User: The target is bacterial holo-[acyl-carrier-protein] synthase: MIDIRRIEKTLARHGERFTNRCFTEVERARSDRRAARAASYAKRFAAKEACSKALGTGLSHGVFWRDMGVVNLPGGKPTMQLSGGAATRLQQMTPAGMVCAIHLTITDDYPMAQAFVIIEALARS
The starting antibody Fv, with heavy (HC) and light (LC) chains each numbered sequentially, is: VH: QVQLQQSGPRLVRPSQTLSLTCAISGDSIDAILGAWSWIRQSPSRGLEWLGRTKLLFGPTNDYAVSVKSRITVNPDTSRNQFTLQLNSVTPEDTALYYCARFDLMLSEDAIWGQGTLVTVSS VL: QSALTQPASVSGSPGQSITISCTGTSSDIGGYDAVSWYQQHPDKAPKVLLYEVSKRPSGVSSRFSGSKSGNTASLTISGLQAEDQADYHCSSAASGNQLVFGGGTKLTVL

Here is the predicted structure of the unmutated complex.
């Protein structure tokens, strides 16, 4: 959970330094065209924190920020796309013979933004 | 425009607790990118990072392995400041202590306090 | 002992180039692209010269450049000037959410 007003202040102070460092191109493209731009970034920022907790990792040095990208499935449902160290961590925790599915819910009610992440192991088909 | 002002005693006796305060102006301690840090400098060890507090998703602290058992860094959001407490000091803790704001994105925004020379002596 | 190893001193004449090394391990310099270099004049706080191995903040002269290879980072100062006489420190991110510094290098301009 994060207060959108903290994201507003960060966007005002740091602009593209913040968004380029912490968000994927897909996330920036989606958020920058939204009327509630700060709320869109805040939900995605909260999603990265929730995902890092589900992976059992911390966020450090900004590298992992872009490794956990919010993307939308057909029909608009959000999920997480992992790359780099986050994808490696997910593979390390996945049981043999299985694949993981990531479930993401994001919401906001000004001034608060929230995200919830579940990682589930499924049998390969 | 961000400025860090340090305060605290300059002489501490062995076995006591060293306590320093860093007041922040021009930024808020709850800025999501701030890593509010303590570093010390001595002729024998050079610069030594001691620890930091971050308020990104609530307060979290990281401490240098060498002092982890003795150190606490506390944010105070109501006073817009953060503190260092180093317990059970010895003369080896004599150093010039700095507070600093490091940026979780880029080190180029590092802001340092003025420094406080702390002597640990009987 | 410092976590990162720097030479205690280096010297050079005006106009020359000098290089200061900073050696760590795979757990710090070798594992992260998060090396910083600081310049410190007497009685002053350190000032950042380079971050993320080779990037310069706005206002820092292009005479300062940085690189790394394996577990060793390097700061190069070209066209040495009298005001470059100072202490130079390296730092790196390290495993376990640590930040580590080198022991520092005193540069003397002859």
């Amino acid at each position: 959970m994060i207060d959108i007003r903290r994201i507003e202040k960060t966007l005002a102070r740091h602009g593209e330094r913040f968004t380029n460092r912490c968000f994927t191109e897909v996330e920036r493209a989606r958020s920058d065209r939204r009327a509630a731009r700060a709320a869109s970034y805040a939900k995605r920022f909260a999603a990265k924190e929730a995902c890092s907790k589900a992976l059992g990792t911390g966020l450090s040095h900004g590298v992992f920020w872009r490794d956990m990208g919010v993307v939308n499935l057909p029909g608009g449902k959000p999920t997480m796309q992992l790359s780099g160290g986050a994808a490696t961590r997910l593979q390390q925790m996945t049981p043999a013979g299985m694949v993981c599915a990531i479930h993401l819910t994001i919401t906001d009610d000004y001034p608060m933004a929230q995200a919830f992440v579940i990682i589930e192991a499924l049998a390969r088909s | 425009q961000v400025q860090l002002q340090q305060s605290g005693p300059r002489l501490v006796r062995p076995s006591q607790t060293l306590s320093l305060t860093c007041a922040i102006s021009g930024d808020s301690i709850d800025a999501i990118l701030g890593a509010w840090s303590w570093i010390r400098q001595s002729p024998s060890r050079g610069l030594e990072w001691l620890g930091r507090t971050k308020l990104l998703f609530g307060p979290t602290n990281d401490y240098a392995v060498s002092v982890k058992s003795r150190i606490t860094v506390n944010p105070d959001t109501s006073r817009n400041q953060f503190t260092l407490q180093l317990n059970s000091v010895t003369p080896e803790d004599t150093a010039l202590y700095y507070c600093a704001r490091f940026d979780l994105m880029l080190s180029e925004d590092a802001i340092w306090g003025q420094g406080t020379l702390v002597t640990v002596s009987s | 002992q410092s976590a990162l190893t720097q030479p205690a001193s280096v010297s050079g004449s005006p106009g020359q180039s000098i290089t200061i090394s900073c050696t760590g391990t795979s757990s710090d310099i070798g594992g992260y692209d998060a090396v910083s270099w600081y310049q410190q004049h007497p009685d002053k706080a350190p000032k950042v010269l380079l971050y993320e191995v080779s990037k310069r903040p706005s206002g820092v002269s292009s005479r300062f450049s940085g690189s790394k290879s394996g577990n060793t980072a390097s700061l190069t100062i070209s066209g040495l000037q009298a005001e470059d006489q100072a202490d130079y420190h390296c730092s790196s991110a390290a495993s376990g959410n640590q930040l580590v510094f080198g022991g520092g290098t005193k540069l003397t301009v002859l």

Reply: Every structure and binding effect discussed here is computed rather than measured.

User: The first candidate is HC I32Y, in CDR-H1, where the isoleucine rests against target R6, T10, F18 and F45. Is it predicted to bind less or more avidly than the starting sequence?

Reply: Less avidly, so the start remains the parent sequence. No reliable pose emerges, but tyrosine may be too bulky or polar for this partly hydrophobic patch.

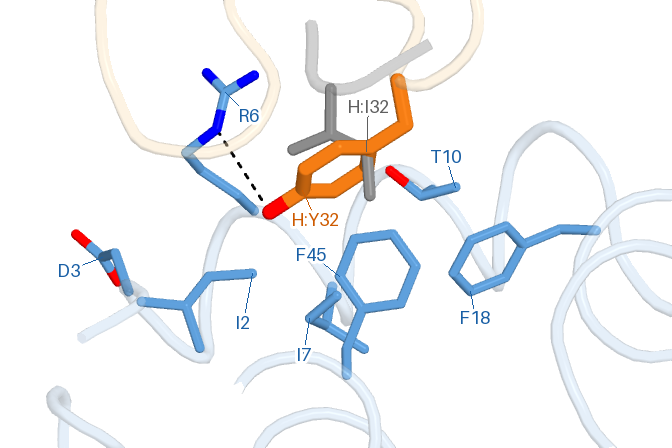
HC I32Y, with the old side chain gray, the new one orange, and target I2, D3, R6, I7, T10, F18 and F45 blue. Here and below, any dashes link polar atoms that lie close in one sampled model; the discussion ignores those that don't recur across predictions.

User: HC L55, in CDR-H2, hydrogen-bonds through its backbone to target R6. Classify the predicted effect of HC L55D as affinity-enhancing, affinity-reducing or neutral.

Reply: Affinity-reducing, with an uncertain modelled pose. Aspartate could offer the same backbone bond, so that contact does not explain the loss.

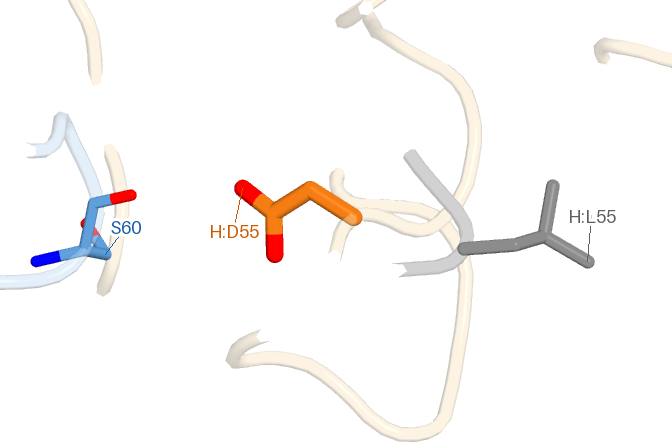
HC L55D, shown with target S60.

User: HC L56 also bonds to target R6 through its backbone, and lies against F45 and W65. Choose one label for HC L56F: beneficial, detrimental or neutral.

Reply: Detrimental, by prediction. The new contacts cannot be placed reliably. Both residues are hydrophobic, so the difficulty is probably fitting a larger, rigid ring beside the target's aromatics.

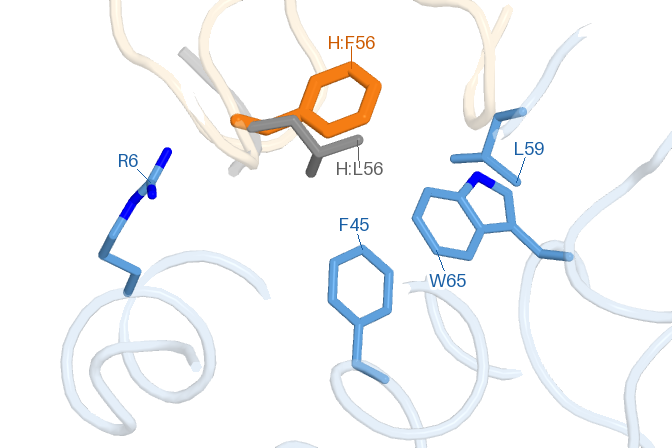
HC L56F, with target R6, F45, L59 and W65.

User: HC L104, in CDR-H3, only grazes target H61. Is it true, as my colleague thinks, that HC L104Y binds more poorly than the parent sequence?

Reply: Yes, the prediction agrees with your colleague. There is no trustworthy pose, and so slight an original contact leaves the cause unclear.

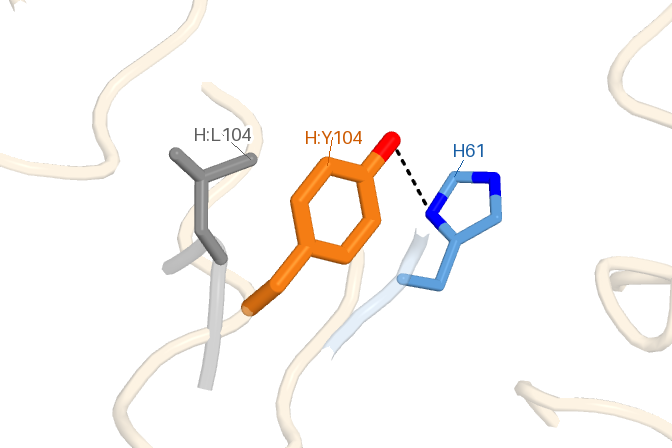
HC L104Y, with target H61.

User: HC E108, in CDR-H3, forms a salt bridge with target R17. Does HC E108Y confer improved recognition?

Reply: No, predicted recognition is about the same, and the parent sequence stays. HC Y108 hydrogen-bonds to target R17, while LC N97 gains a hydrogen bond to target S60. These bonds may make up for the lost charge pair.

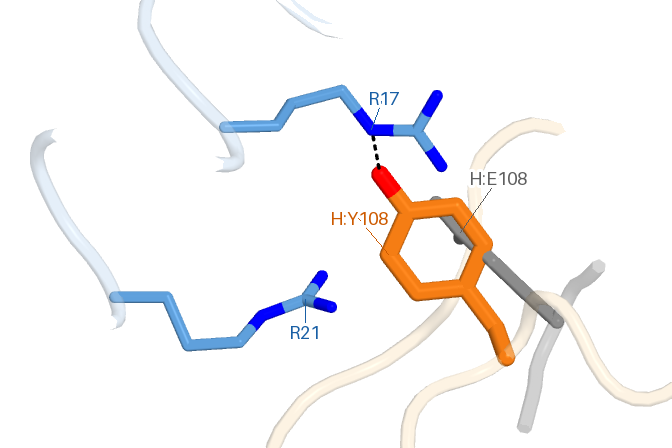
HC E108Y, with target R17 and R21.

User: Next is HC I32Y + HC M105Y. HC I32 touches target R6, T10, F18 and F45. HC M105, in CDR-H3, lies against target F18, R21 and C22, with a backbone hydrogen bond to R21. Should this candidate bind less or more avidly than the parent sequence?

Reply: Less avidly, as computed, and without a dependable pose. HC I32Y is already unfavorable alone, so the effect of HC M105Y cannot be separated out.

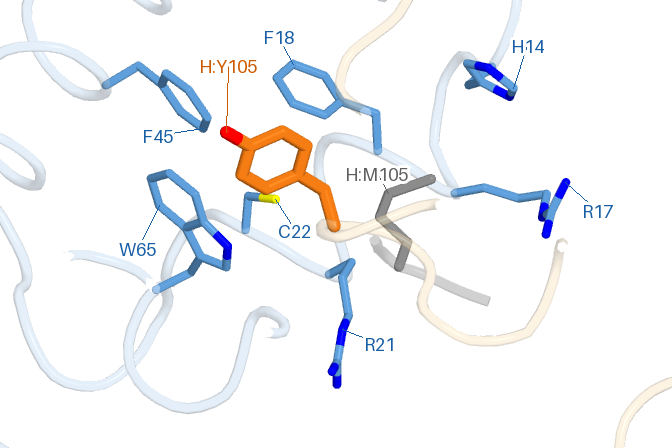
HC M105Y, with target residues including F18, R21, C22 and W65.

User: HC I32L replaces that same isoleucine against target R6, T10, F18 and F45. Is it affinity-enhancing, affinity-reducing or neutral?

Reply: Affinity-enhancing, by a large predicted margin, and this candidate becomes the parent sequence. HC L32 keeps those contacts and also reaches target I2. Elsewhere, HC E108 takes over from LC E52 in a salt bridge with target R21, LC Y32 settles against target F64, and LC K55 comes near the similarly charged target R66.

Leucine matches isoleucine in size but branches farther from the backbone. With tyrosine faring worse, this suggests that the patch rewards an aliphatic side chain of a particular shape.

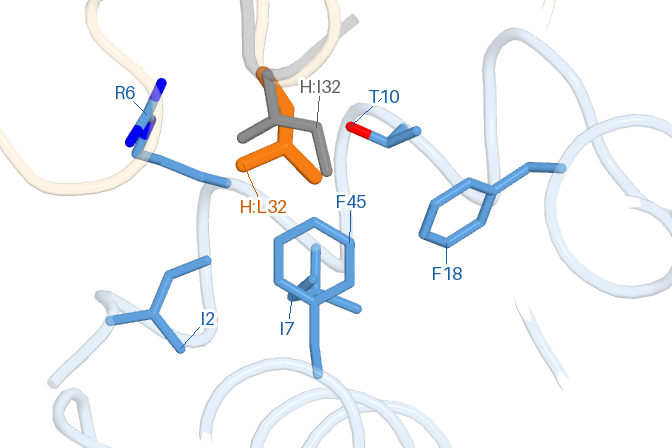
HC I32L, with target I2, R6, I7, T10, F18 and F45.

User: HC D27, in CDR-H1, leans on target R13 and forms a salt bridge with it. Which label fits HC D27K: beneficial, detrimental or neutral?

Reply: Detrimental, and the predicted loss is large. The pose is unresolved, but reversing the charge probably turns attraction to target R13 into repulsion.

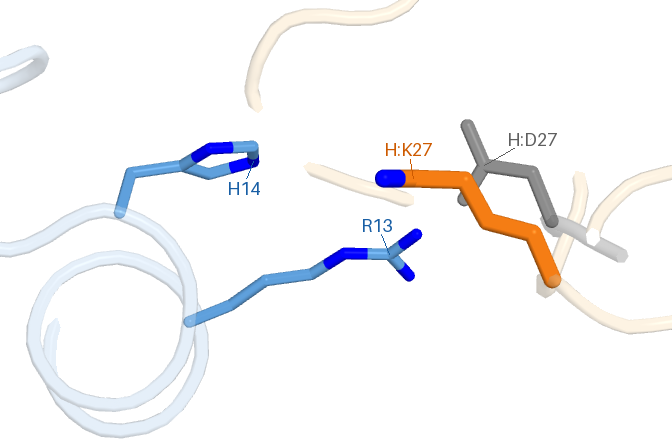
HC D27K, with target R13 and H14.

User: HC D30, in the same loop, makes a backbone hydrogen bond to target R6. My colleague expects HC D30Q to bind more poorly than the parent sequence. Do you agree?

Reply: No, computed binding is comparable, and the change is not kept. HC Q30 makes the same bond, which plausibly depends little on the side chain or its charge.

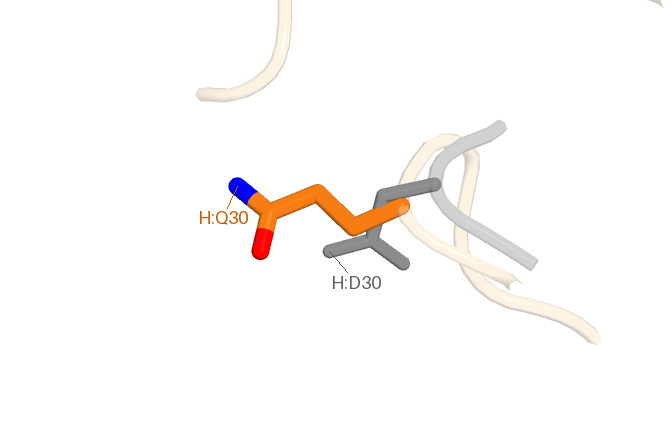
HC D30Q, with no target residue near enough to draw.

User: In the current parent sequence, HC M105 touches target R21, C22, G62 and W65, and its backbone bonds to R21. Does HC M105A improve recognition?

Reply: Yes, predicted recognition improves, making this the new parent sequence. HC A105 keeps the bond to target R21 and the contact with W65 but gives up the other packing. Its neighbor HC L104 gains a backbone hydrogen bond to target W65. The smaller side chain may let the loop sit more favorably, outweighing the lost contacts.

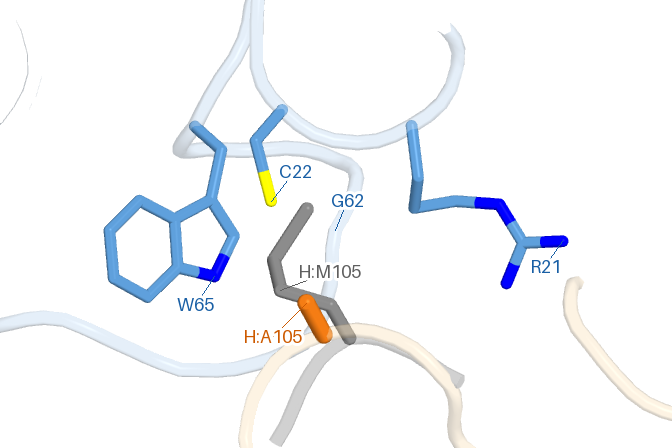
HC M105A, with target R21, C22, G62 and W65.

User: Consider HC D27E + HC L106F. HC D27 pairs with the charge of target R13, and HC L106, in CDR-H3, contacts target H14, R17 and R21. Is binding expected to be less or more avid than with the parent sequence?

Reply: More avid in the prediction, and both changes enter the parent sequence. HC E27 keeps the salt bridge and lies along target R13. HC F106 retains the leucine's contacts and adds target F18, while LC Y51 loses its contact with target R21. Aromatic packing could explain the gain, though this candidate alone cannot assign credit to either change.

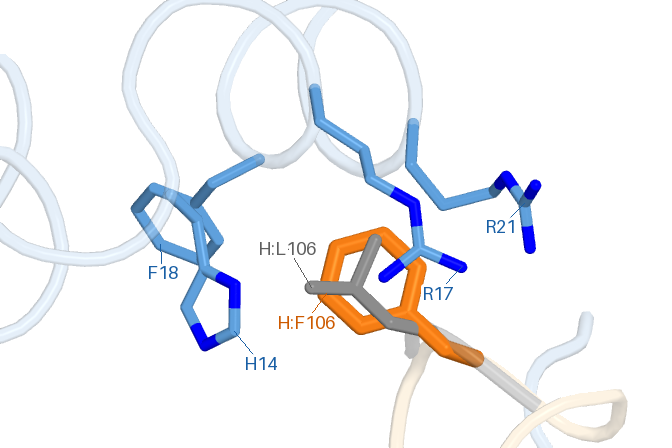
HC L106F, with target H14, R17, F18 and R21.

User: LC D33, in CDR-L1, just brushes target V63. Classify LC D33E as affinity-enhancing, affinity-reducing or neutral.

Reply: Neutral, as modelled, so it is not carried forward. LC E33 is equally marginal against target V63, and extra length with the same charge seems to add little.

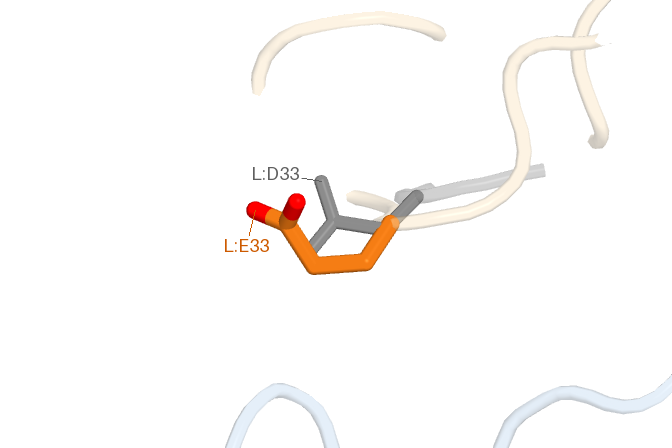
LC D33E, with no target residue close enough to show.

User: HC E27 lies along target R13 and forms a salt bridge with it. Is returning to aspartate, HC E27D, beneficial, detrimental or neutral?

Reply: Neutral by prediction, so the parent sequence keeps glutamate. HC D27 holds the salt bridge without the packing, and HC R101 comes near target R13, which is also positive. Either acid appears to serve, which points to HC L106F as the main source of the earlier paired gain.

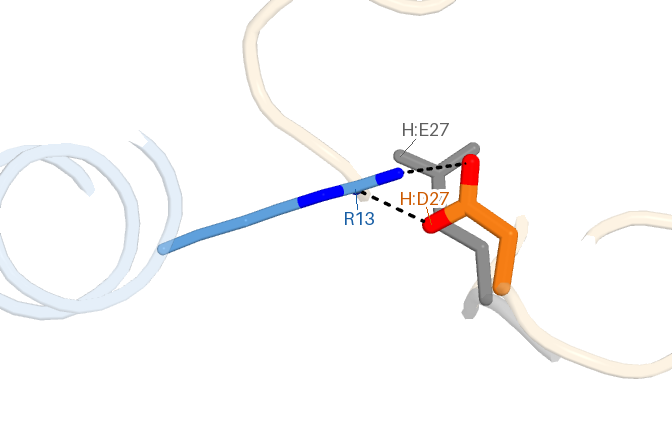
HC E27D, with target R13.

User: Now take HC K54S + LC A93P. HC K54, in CDR-H2, skims target S60, and LC A93, in CDR-L3, rests on target H61. Does this candidate bind more poorly than the parent sequence, as my colleague suspects?

Reply: Yes, modelled binding is weaker, and neither change is kept. HC S54 has no consistent target contact, while LC P93 touches both target S60 and H61. Proline may constrain its loop unfavorably, or the lysine may matter indirectly, but the contacts do not settle which change is responsible.

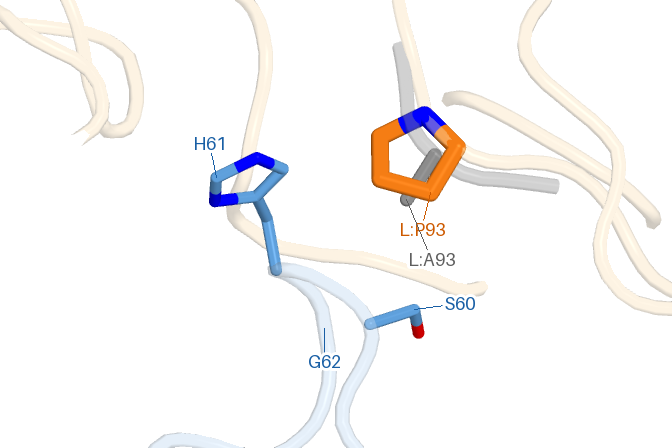
LC A93P, with target S60, H61 and G62.

User: LC Q98, in CDR-L3, makes only glancing contact with target H61. Does LC Q98L confer improved recognition?

Reply: No, predicted recognition is essentially unaffected, and the parent sequence stands. LC L98 finds no lasting partner on the target, suggesting that this position contributes little.

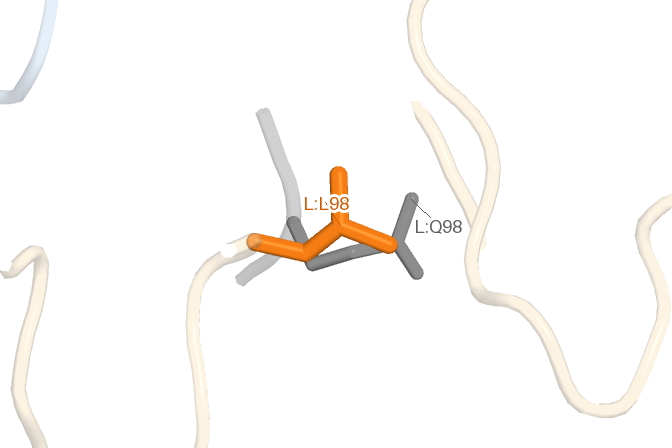
LC Q98L, with no target residue within drawing range.

User: Which sequence comes out best overall?

Reply: The one carrying HC D27E + HC I32L + HC M105A + HC L106F, which has a confidently modelled interface and is predicted to bind far better than the start: VH: QVQLQQSGPRLVRPSQTLSLTCAISGESIDALLGAWSWIRQSPSRGLEWLGRTKLLFGPTNDYAVSVKSRITVNPDTSRNQFTLQLNSVTPEDTALYYCARFDLAFSEDAIWGQGTLVTVSS VL: QSALTQPASVSGSPGQSITISCTGTSSDIGGYDAVSWYQQHPDKAPKVLLYEVSKRPSGVSSRFSGSKSGNTASLTISGLQAEDQADYHCSSAASGNQLVFGGGTKLTVL

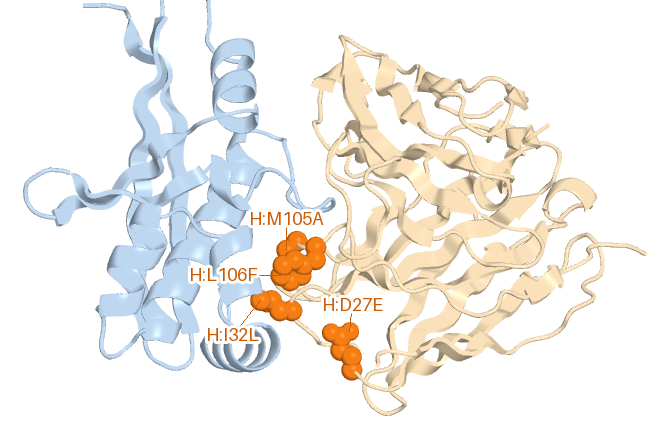
The whole final complex, with the target pale blue, the binder pale orange, and side chains that differ from the start as orange spheres.

User: What does this target want from a binder?

Reply: The predictions favor well-fitted hydrophobic side chains, mostly from the heavy chain. Leucine suits HC 32, against target R6, T10 and F45, and HC 56, against target F45 and W65. In CDR-H3, they favor a small alanine at HC 105 beside a phenylalanine at HC 106, which covers target H14, R17, F18 and R21.

They also favor an acid of either length at HC 27, facing target R13. HC E108 pairs with target R17 and R21, although tyrosine is tolerated there in the starting background.

Other contacts go untested, including HC L33 on target F18, HC F57 on target I2, F45 and E49, and the salt bridge from HC D109 to target R17. The light chain mainly meets the target loop at H61, V63 and F64, and none of the candidates that alter it improves the prediction.

The predictions argue strongly against lysine at HC 27. They also disfavor tyrosine at HC 32 or HC 104, phenylalanine at HC 56, aspartate at HC 55, and the combination HC K54S + LC A93P. Added bulk is no general remedy here, since the favored size and shape differ even between neighboring positions.